The target was a bacterial protein containing a peptidase M15A C-terminal domain. Its site combined helices rich in basic side chains with neighboring loops rich in acidic ones.

Target sequence: MRVRYLSWRRVPLAVVEWHPAMLFAHEVVDRVYRKFTGEDAMLTAAQEDAHGEHSLHFGIEDDPRCRAADYADDGVDDRGAVLTETRARLGSEFDVVWEGDHLHVEYDPEP

Starting antibody Fv, heavy and light chains: VH: QVQLLESGAVLARPGTSVKISCKASGFPSNSLHIHWVKQRPGQGLEWIGGNYNSRGNTMYDPKFQGRVTITADTSTSTVFMELSSLRSEDTAVYYCARYDYIYNLYWGQGTLVTVSS VL: DIQMTQSPSSLSASVGDRVTITCKASQDIYGELSWYQQKPEKAPKSLIYYADNLEDGVPSRFSGSGSGTDYTLTISSLQPEDFATYYCLQDYDRLWTFGGGTKVEIK

A model of the two together, with the target as the first chain:
Amino acid sequence: MRVRYLSWRRVPLAVVEWHPAMLFAHEVVDRVYRKFTGEDAMLTAAQEDAHGEHSLHFGIEDDPRCRAADYADDGVDDRGAVLTETRARLGSEFDVVWEGDHLHVEYDPEP
Amino acid sequence: QVQLLESGAVLARPGTSVKISCKASGFPSNSLHIHWVKQRPGQGLEWIGGNYNSRGNTMYDPKFQGRVTITADTSTSTVFMELSSLRSEDTAVYYCARYDYIYNLYWGQGTLVTVSS
Amino acid sequence: DIQMTQSPSSLSASVGDRVTITCKASQDIYGELSWYQQKPEKAPKSLIYYADNLEDGVPSRFSGSGSGTDYTLTISSLQPEDFATYYCLQDYDRLWTFGGGTKVEIK
Repeated sequence: MRVRYLSWRRVPLAVVEWHPAMLFAHEVVDRVYRKFTGEDAMLTAAQEDAHGEHSLHFGIEDDPRCRAADYADDGVDDRGAVLTETRARLGSEFDVVWEGDHLHVEYDPEP
Repeated sequence: QVQLLESGAVLARPGTSVKISCKASGFPSNSLHIHWVKQRPGQGLEWIGGNYNSRGNTMYDPKFQGRVTITADTSTSTVFMELSSLRSEDTAVYYCARYDYIYNLYWGQGTLVTVSS
Repeated sequence: DIQMTQSPSSLSASVGDRVTITCKASQDIYGELSWYQQKPEKAPKSLIYYADNLEDGVPSRFSGSGSGTDYTLTISSLQPEDFATYYCLQDYDRLWTFGGGTKVEIK
């Protein structure tokens, strides 16, 4: 997994307090990017100001661990393939969507 | 109709090069994420390498590194494989393969390359 | 890199037999394994993707199973058209590895 700083609050992957489900998601996304681009995924957002205060990048009220991540679209020609395989591997507890220039992945199980 | 159409059979001499092609048509996406697979007579399937994107990201099995070049031409929806310094053990059928949306592989018909003195 | 050990390399069986073919990966591949059938002089044909998903048009006597490093293709009742060579493929990341193949012959 590669990391790109996007703001003054950029942090390396190792210092973000991730929800355990997101550690699994990083492995999956990294695998999918290697499969379809030949290169590791590039983490571009975790917990930073570019997201709303109530976004899953900042966790939930009773658990502040990061539940969402954004990955750069660098080298991704077939967005549909990456989206579909990431969804298939992660399952229904994850929401996966392209948002502009990044793949957005969040752990959002049914309440 | 979805199709991977490979170029015709080739007869080549040792020490020369061959360049074969794989043209994609009818797929729902314009992806040229296409891999090449070697099969010697009576032998198993062996991955050679692949083109991953339009930026020219390619990867090769170490056994072929330095002798194989995979390139893509998006204007013709074609991926090429060039194998240099041909040897007798390069006599094989060469398949191209592409993922479809359901993650199975769609295969070309194969190109027979025969290397003989 | 990831090695794939496919066994057996060949087997002889009768129509109606249950046939089991295995592939073992040198590391966890997280279900990123597919199975192919190949008849002489033909391109491989997809049977199973993501370890256990049957390709459309493939008879239900074919099934896949496994996780981690150990994966299995099962033919529940062998038919005359099933005599062929079978290959697994791991495509977990950027490099591919095929199993060595299993030739299924008529007894």

Nothing was measured in a laboratory: every structure and every effect was computed. Numbering runs sequentially along each chain, without an antibody scheme. Antibody residues are labelled heavy or light, and their unlabelled partners belong to the target. Each design was made from and compared with the reference, the best design so far.

From what the model said, mutating heavy His33 to Pro, heavy Arg55 to Asn and light Gly31 to Asn likely diminished binding greatly. No reliable pose emerged. Heavy His33 in CDR-H1 had hydrogen-bonded to the Lys35 backbone, which proline cannot do, and heavy Arg55 in CDR-H2 had rested on Gly75. Light Gly31 had no steady partner.

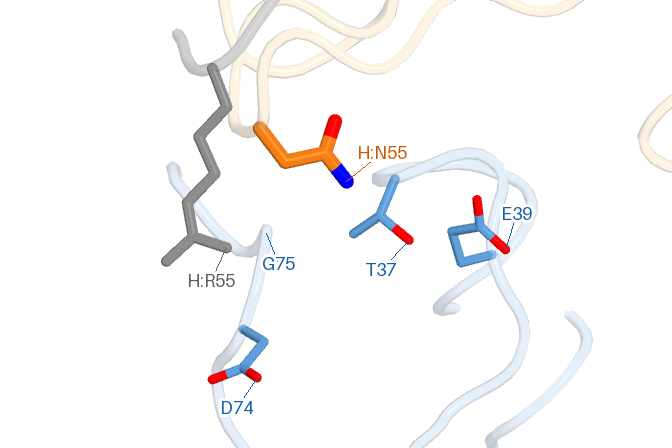
Heavy Arg55 to Asn near Asp74 and Gly75, with the old side chain gray, the new one orange and target residues blue. Only one of the repeated predictions is pictured each time, with dashes for its possible hydrogen bonds; the text follows the consensus of the predictions, so the two can differ.

The variant with heavy His33 to Gln and heavy Tyr52 to Phe showed better predicted binding and became the reference. Glutamine, also a hydrogen-bond donor, kept the bond to the Lys35 backbone but left Phe36. Heavy Phe52 stayed on Thr37 and Gly38 while leaving Lys35. Nearby, heavy Arg55 gained a salt bridge to Asp77 and heavy Asn57 a hydrogen bond to Glu39, so the benefit may have been indirect.

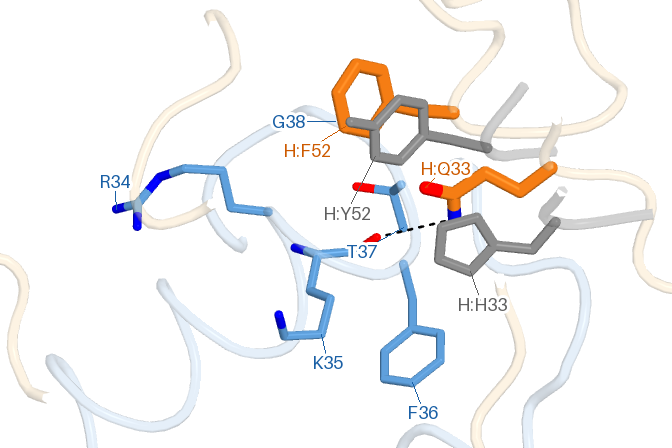
Heavy Tyr52 to Phe and His33 to Gln beside Lys35, Phe36, Thr37 and Gly38.

As I read the prediction, combining heavy Tyr99 to Trp, light Tyr50 to Arg and light Tyr92 to Ser was a gain for binding, and all three were carried forward. Heavy Trp99 in CDR-H3 covered Lys35 and Phe36 as tyrosine had, with a larger ring. Light Arg50 in CDR-L2 traded packing on Arg89 for a salt bridge to Glu85, despite the like charge of Arg89 nearby. Light Ser92 only grazed Arg31 and Arg34, which tyrosine had engaged. Light Arg94 gained a salt bridge to Asp40, while heavy Arg55 lost its bridge to Asp77. No mutation could be credited alone.

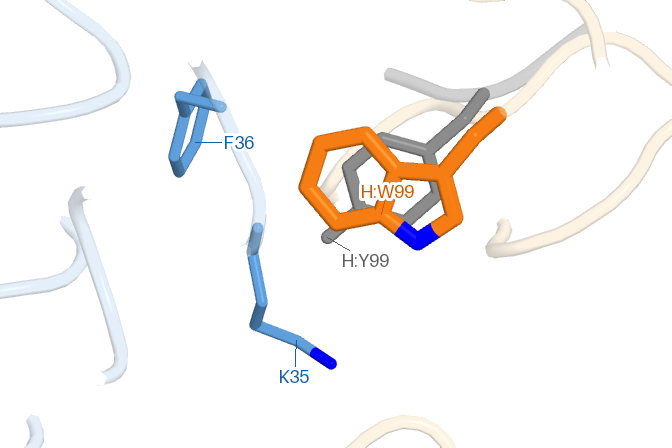
Heavy Tyr99 to Trp beside Lys35 and Phe36.

Applied to this reference, heavy Asn53 to His with heavy Arg55 to Asn was predicted to be highly detrimental to binding. Heavy Asn53 had hydrogen-bonded to the Gly75 backbone, whereas histidine merely brushed Asp77. The shorter heavy Asn55 found no steady partner. CDR-H2 thus let go of Gly75, a plausible cause.

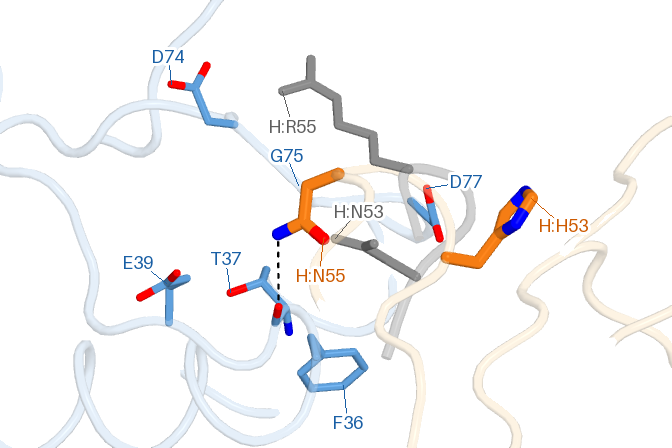
Heavy Asn53 to His and Arg55 to Asn near Asp74, Gly75 and Asp77.

Mutating light Tyr30 to Leu and light Arg94 to Glu probably left the antibody binding less tightly in the model. Light Leu30 in CDR-L1 kept the packing on Arg31 and added Arg89. In CDR-L3, light Glu94 gave up the Asp40 salt bridge and the packing on Arg34, lying against Gly38 instead. An acid may be unwelcome so near Asp40.

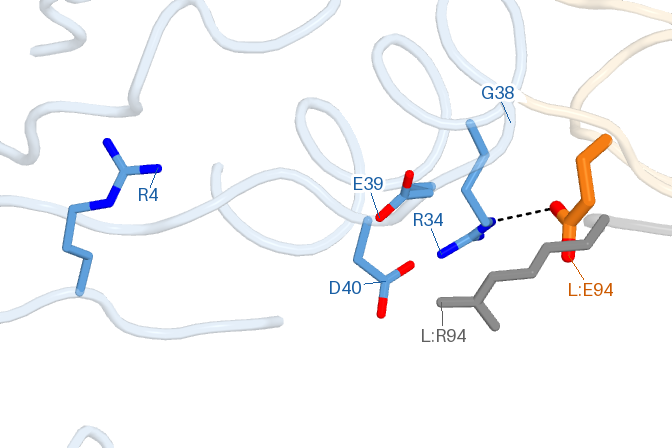
Light Arg94 to Glu near Arg34, Gly38 and Asp40.

Binding-wise, the variant with heavy Phe52 to Ser, light Arg50 to Leu and light Arg94 to Tyr was predicted to be severely impaired. The model could not place it with confidence. Serine lacked the ring that had covered Thr37 and Gly38, and the uncharged light-chain replacements could not form the salt bridges to Glu85 and Asp40.

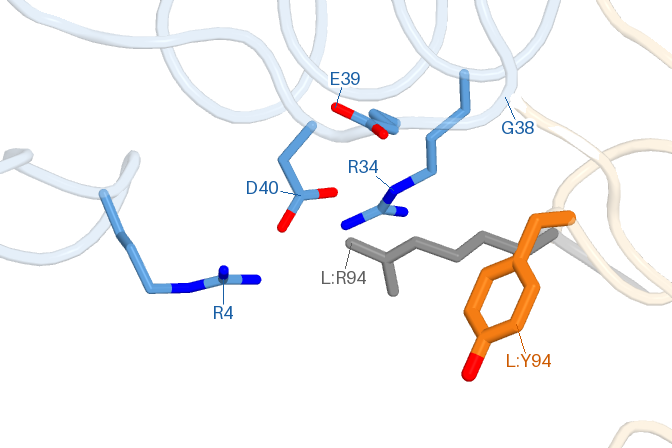
Light Arg94 to Tyr, overlaid on the reference pose, near Arg34, Gly38 and Asp40.

According to the model, heavy Ser29 to Tyr, heavy Phe52 to Thr and heavy Arg55 to Asn together likely weakened binding sharply. The pose was again uncertain. Heavy Ser29 had only skimmed Asp78, so I suspected the shorter CDR-H2 side chains, which replaced those lying on Thr37, Gly38 and Gly75.

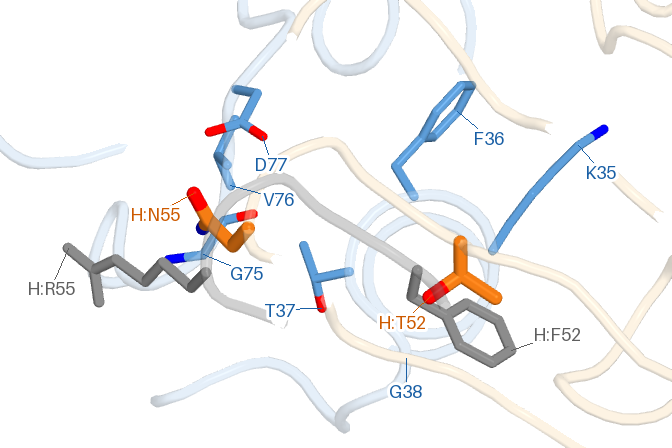
Heavy Phe52 to Thr and Arg55 to Asn near Thr37, Gly38 and Gly75.

The design with heavy Leu32 to Met, heavy Tyr101 to Ser and light Glu32 to Asp showed better computed binding and became the reference. Heavy position 32 had no steady partner in either form. Heavy Ser101 kept Phe36 but shed the tyrosine's contacts with Ala81 and Thr84. Light Asp32 retained the salt bridges to Lys35 and Arg89 and also packed against Lys35, which heavy Trp99 released. Smaller side chains may have fitted the helices better, though the mutations were not separated.

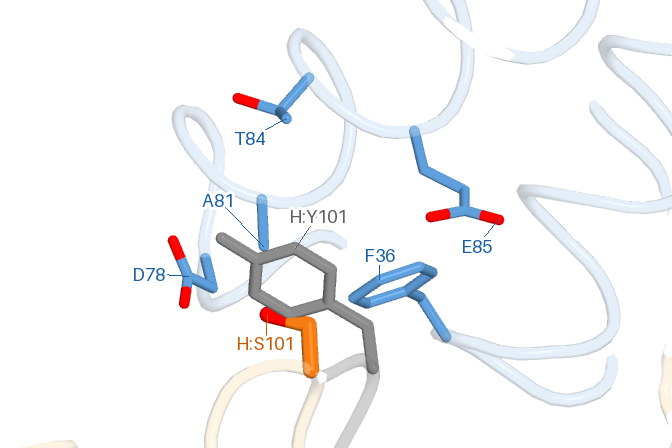
Heavy Tyr101 to Ser near Phe36, Ala81 and Thr84.

To my eye, heavy Ser101 to Tyr with light Asp32 to Phe and light Asp91 to Leu was a large predicted loss for binding. No trustworthy pose remained. Both light-chain aspartates had paired with Lys35, and light Asp32 also with Arg89. Hydrophobic replacements could not balance those charges, a likelier cause than restoring a tyrosine that earlier references had accommodated.

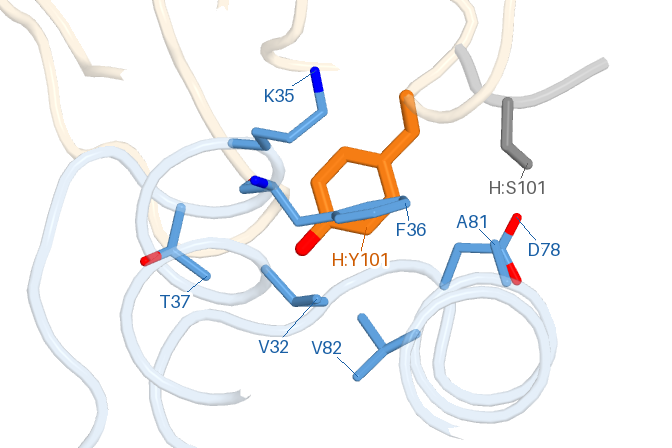
Heavy Ser101 to Tyr, overlaid on the reference pose, near Phe36 and Ala81.

Introducing heavy Ile102 to Thr and light Arg50 to Tyr was predicted to be roughly neutral for binding, and the reference stayed. Neither residue at heavy position 102 touched the target steadily. Light Tyr50 exchanged the Glu85 salt bridge for packing on Arg89, suggesting that either interaction could serve.

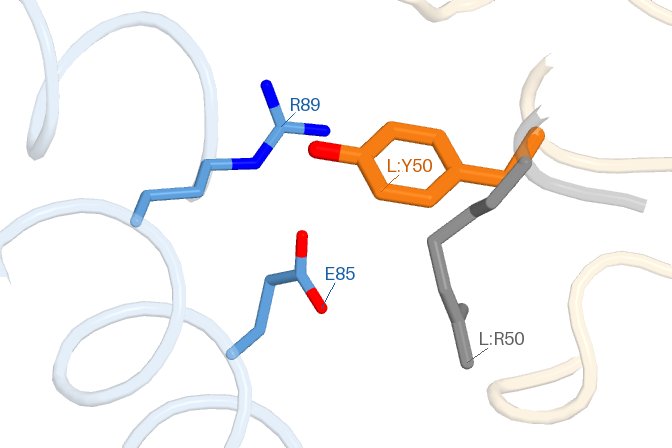
Light Arg50 to Tyr beside Glu85 and Arg89.

Heavy Gln33 to Leu, heavy Ser54 to Asn and heavy Ser101 to Met probably left the modelled antibody binding much less tightly. Heavy Asn54 preserved the hydrogen bonds to Asp77, and heavy Met101 still met Phe36. Leucine, however, could not hydrogen-bond to the Lys35 backbone, and light Asp91 also lost its salt bridge and backbone bond to Lys35. That loosened grip was the likeliest explanation.

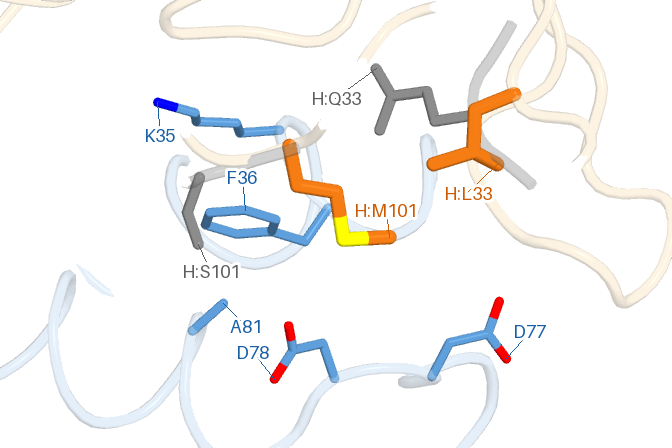
Heavy Ser101 to Met and Gln33 to Leu near Lys35 and Phe36.

In predicted binding, the variant with heavy Arg55 to Leu, heavy Asn57 to Gln and light Asp93 to Glu was badly impaired. It had no dependable pose. Heavy Arg55 had lain on Asp74 and Gly75, heavy Asn57 had hydrogen-bonded to the Thr37 backbone, and light Asp93 had paired with Arg34. Leucine removed a positive charge beside an acidic loop, while the other mutations lengthened side chains whose reach may have mattered.

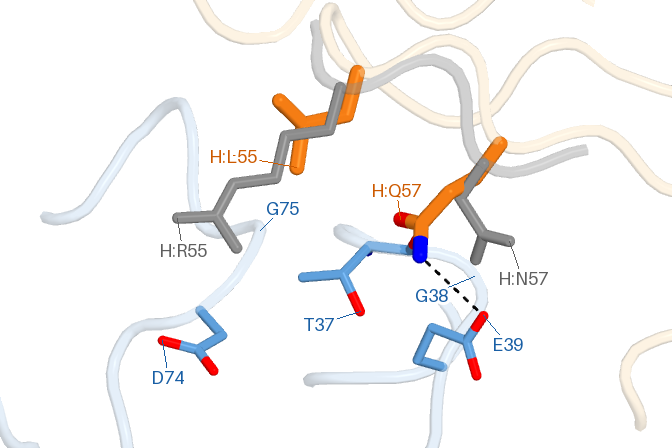
Heavy Asn57 to Gln and Arg55 to Leu near Thr37, Glu39, Asp74 and Gly75.

From the model's output, heavy Met59 to Ser, light Ser92 to Gly and light Arg94 to Thr likely had little effect on binding, so none was kept. Heavy Met59 and light Ser92 had been marginal contacts. Light Thr94 lost the Asp40 salt bridge and the hydrogen bond to Gly38, but still packed on Arg34 and Gly38 without placing a like charge beside Arg34. The bridge therefore seemed dispensable.

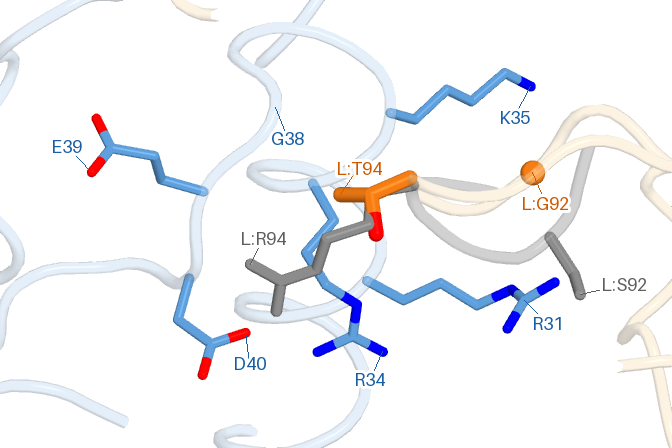
Light Arg94 to Thr and Ser92 to Gly near Arg31, Arg34, Gly38 and Asp40.

The variant with heavy Phe52 to Pro and light Asp32 to Glu showed far poorer predicted binding. Its placement was unresolved. Light Glu32 had paired with Lys35 and Arg89 in an earlier reference, so suspicion fell on proline, which removed the aromatic cover of Thr37 and Gly38 and may have distorted CDR-H2.

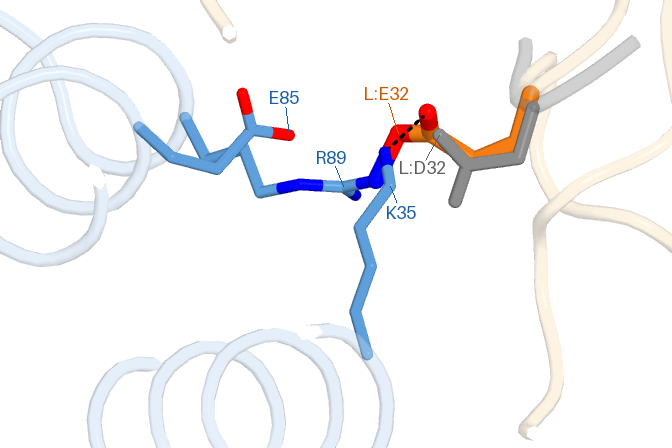
Light Asp32 to Glu near Lys35, Glu85 and Arg89.

The way I saw it, heavy Phe52 to Tyr with light Asp91 to Ser and light Arg94 to Phe was a predicted loss for binding. Heavy Tyr52 kept Thr37 and Gly38 and added Lys35. Light Phe94 packed on Arg34, Gly38 and Glu39 without bridging to Asp40. Light Ser91 disengaged from Lys35, and losing that salt bridge plausibly contributed.

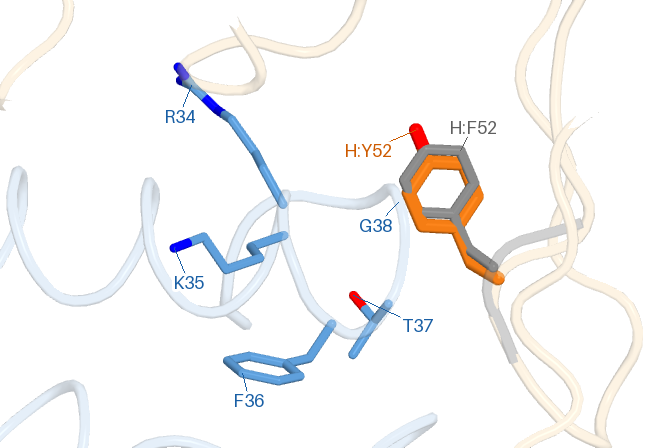
Heavy Phe52 to Tyr beside Lys35, Thr37 and Gly38.

The best design overall carried heavy Met32, Gln33, Phe52, Trp99 and Ser101 with light Asp32, Arg50 and Ser92. It was predicted to bind far better than the start, with a confidently modelled interface.

Its sequence: VH: QVQLLESGAVLARPGTSVKISCKASGFPSNSMQIHWVKQRPGQGLEWIGGNFNSRGNTMYDPKFQGRVTITADTSTSTVFMELSSLRSEDTAVYYCARWDSIYNLYWGQGTLVTVSS VL: DIQMTQSPSSLSASVGDRVTITCKASQDIYGDLSWYQQKPEKAPKSLIYRADNLEDGVPSRFSGSGSGTDYTLTISSLQPEDFATYYCLQDSDRLWTFGGGTKVEIK

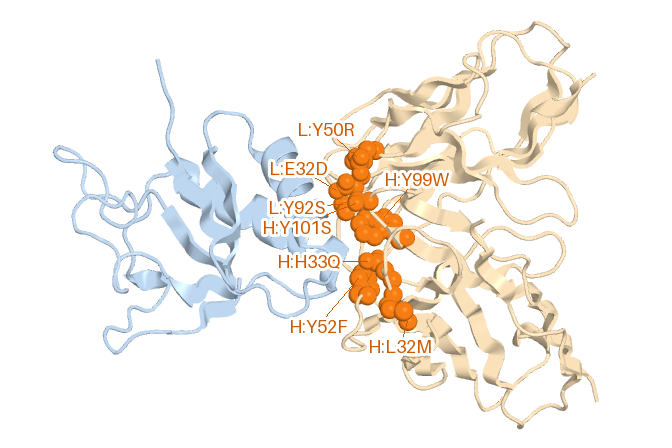
The final complex, with the target pale blue, the antibody pale orange and side chains that differ from the start as orange spheres.

The predictions favored surrounding the target's Lys35 with acids at light positions 32 and 91, the former also reaching Arg89, and offering its backbone a hydrogen-bond donor at heavy 33. They favored aromatic rings at heavy 52 over Thr37 and Gly38 and at heavy 99 against Phe36, where a small serine at heavy 101 sufficed alongside. In CDR-H2, the preferred set was heavy Asn53, Ser54 and Arg55 along the Asp74 to Asp77 loop, with heavy Asn57 on the Thr37 backbone. Light Asp93 paired with Arg34, while light 50 tolerated arginine or tyrosine, and light 94 arginine or threonine.

Although mutations always came in combination, the predictions argued against replacing heavy Arg55, losing the ring at heavy 52, putting proline or leucine at heavy 33, placing an acid or aromatic ring at light 94, and neutralizing the acids around Lys35.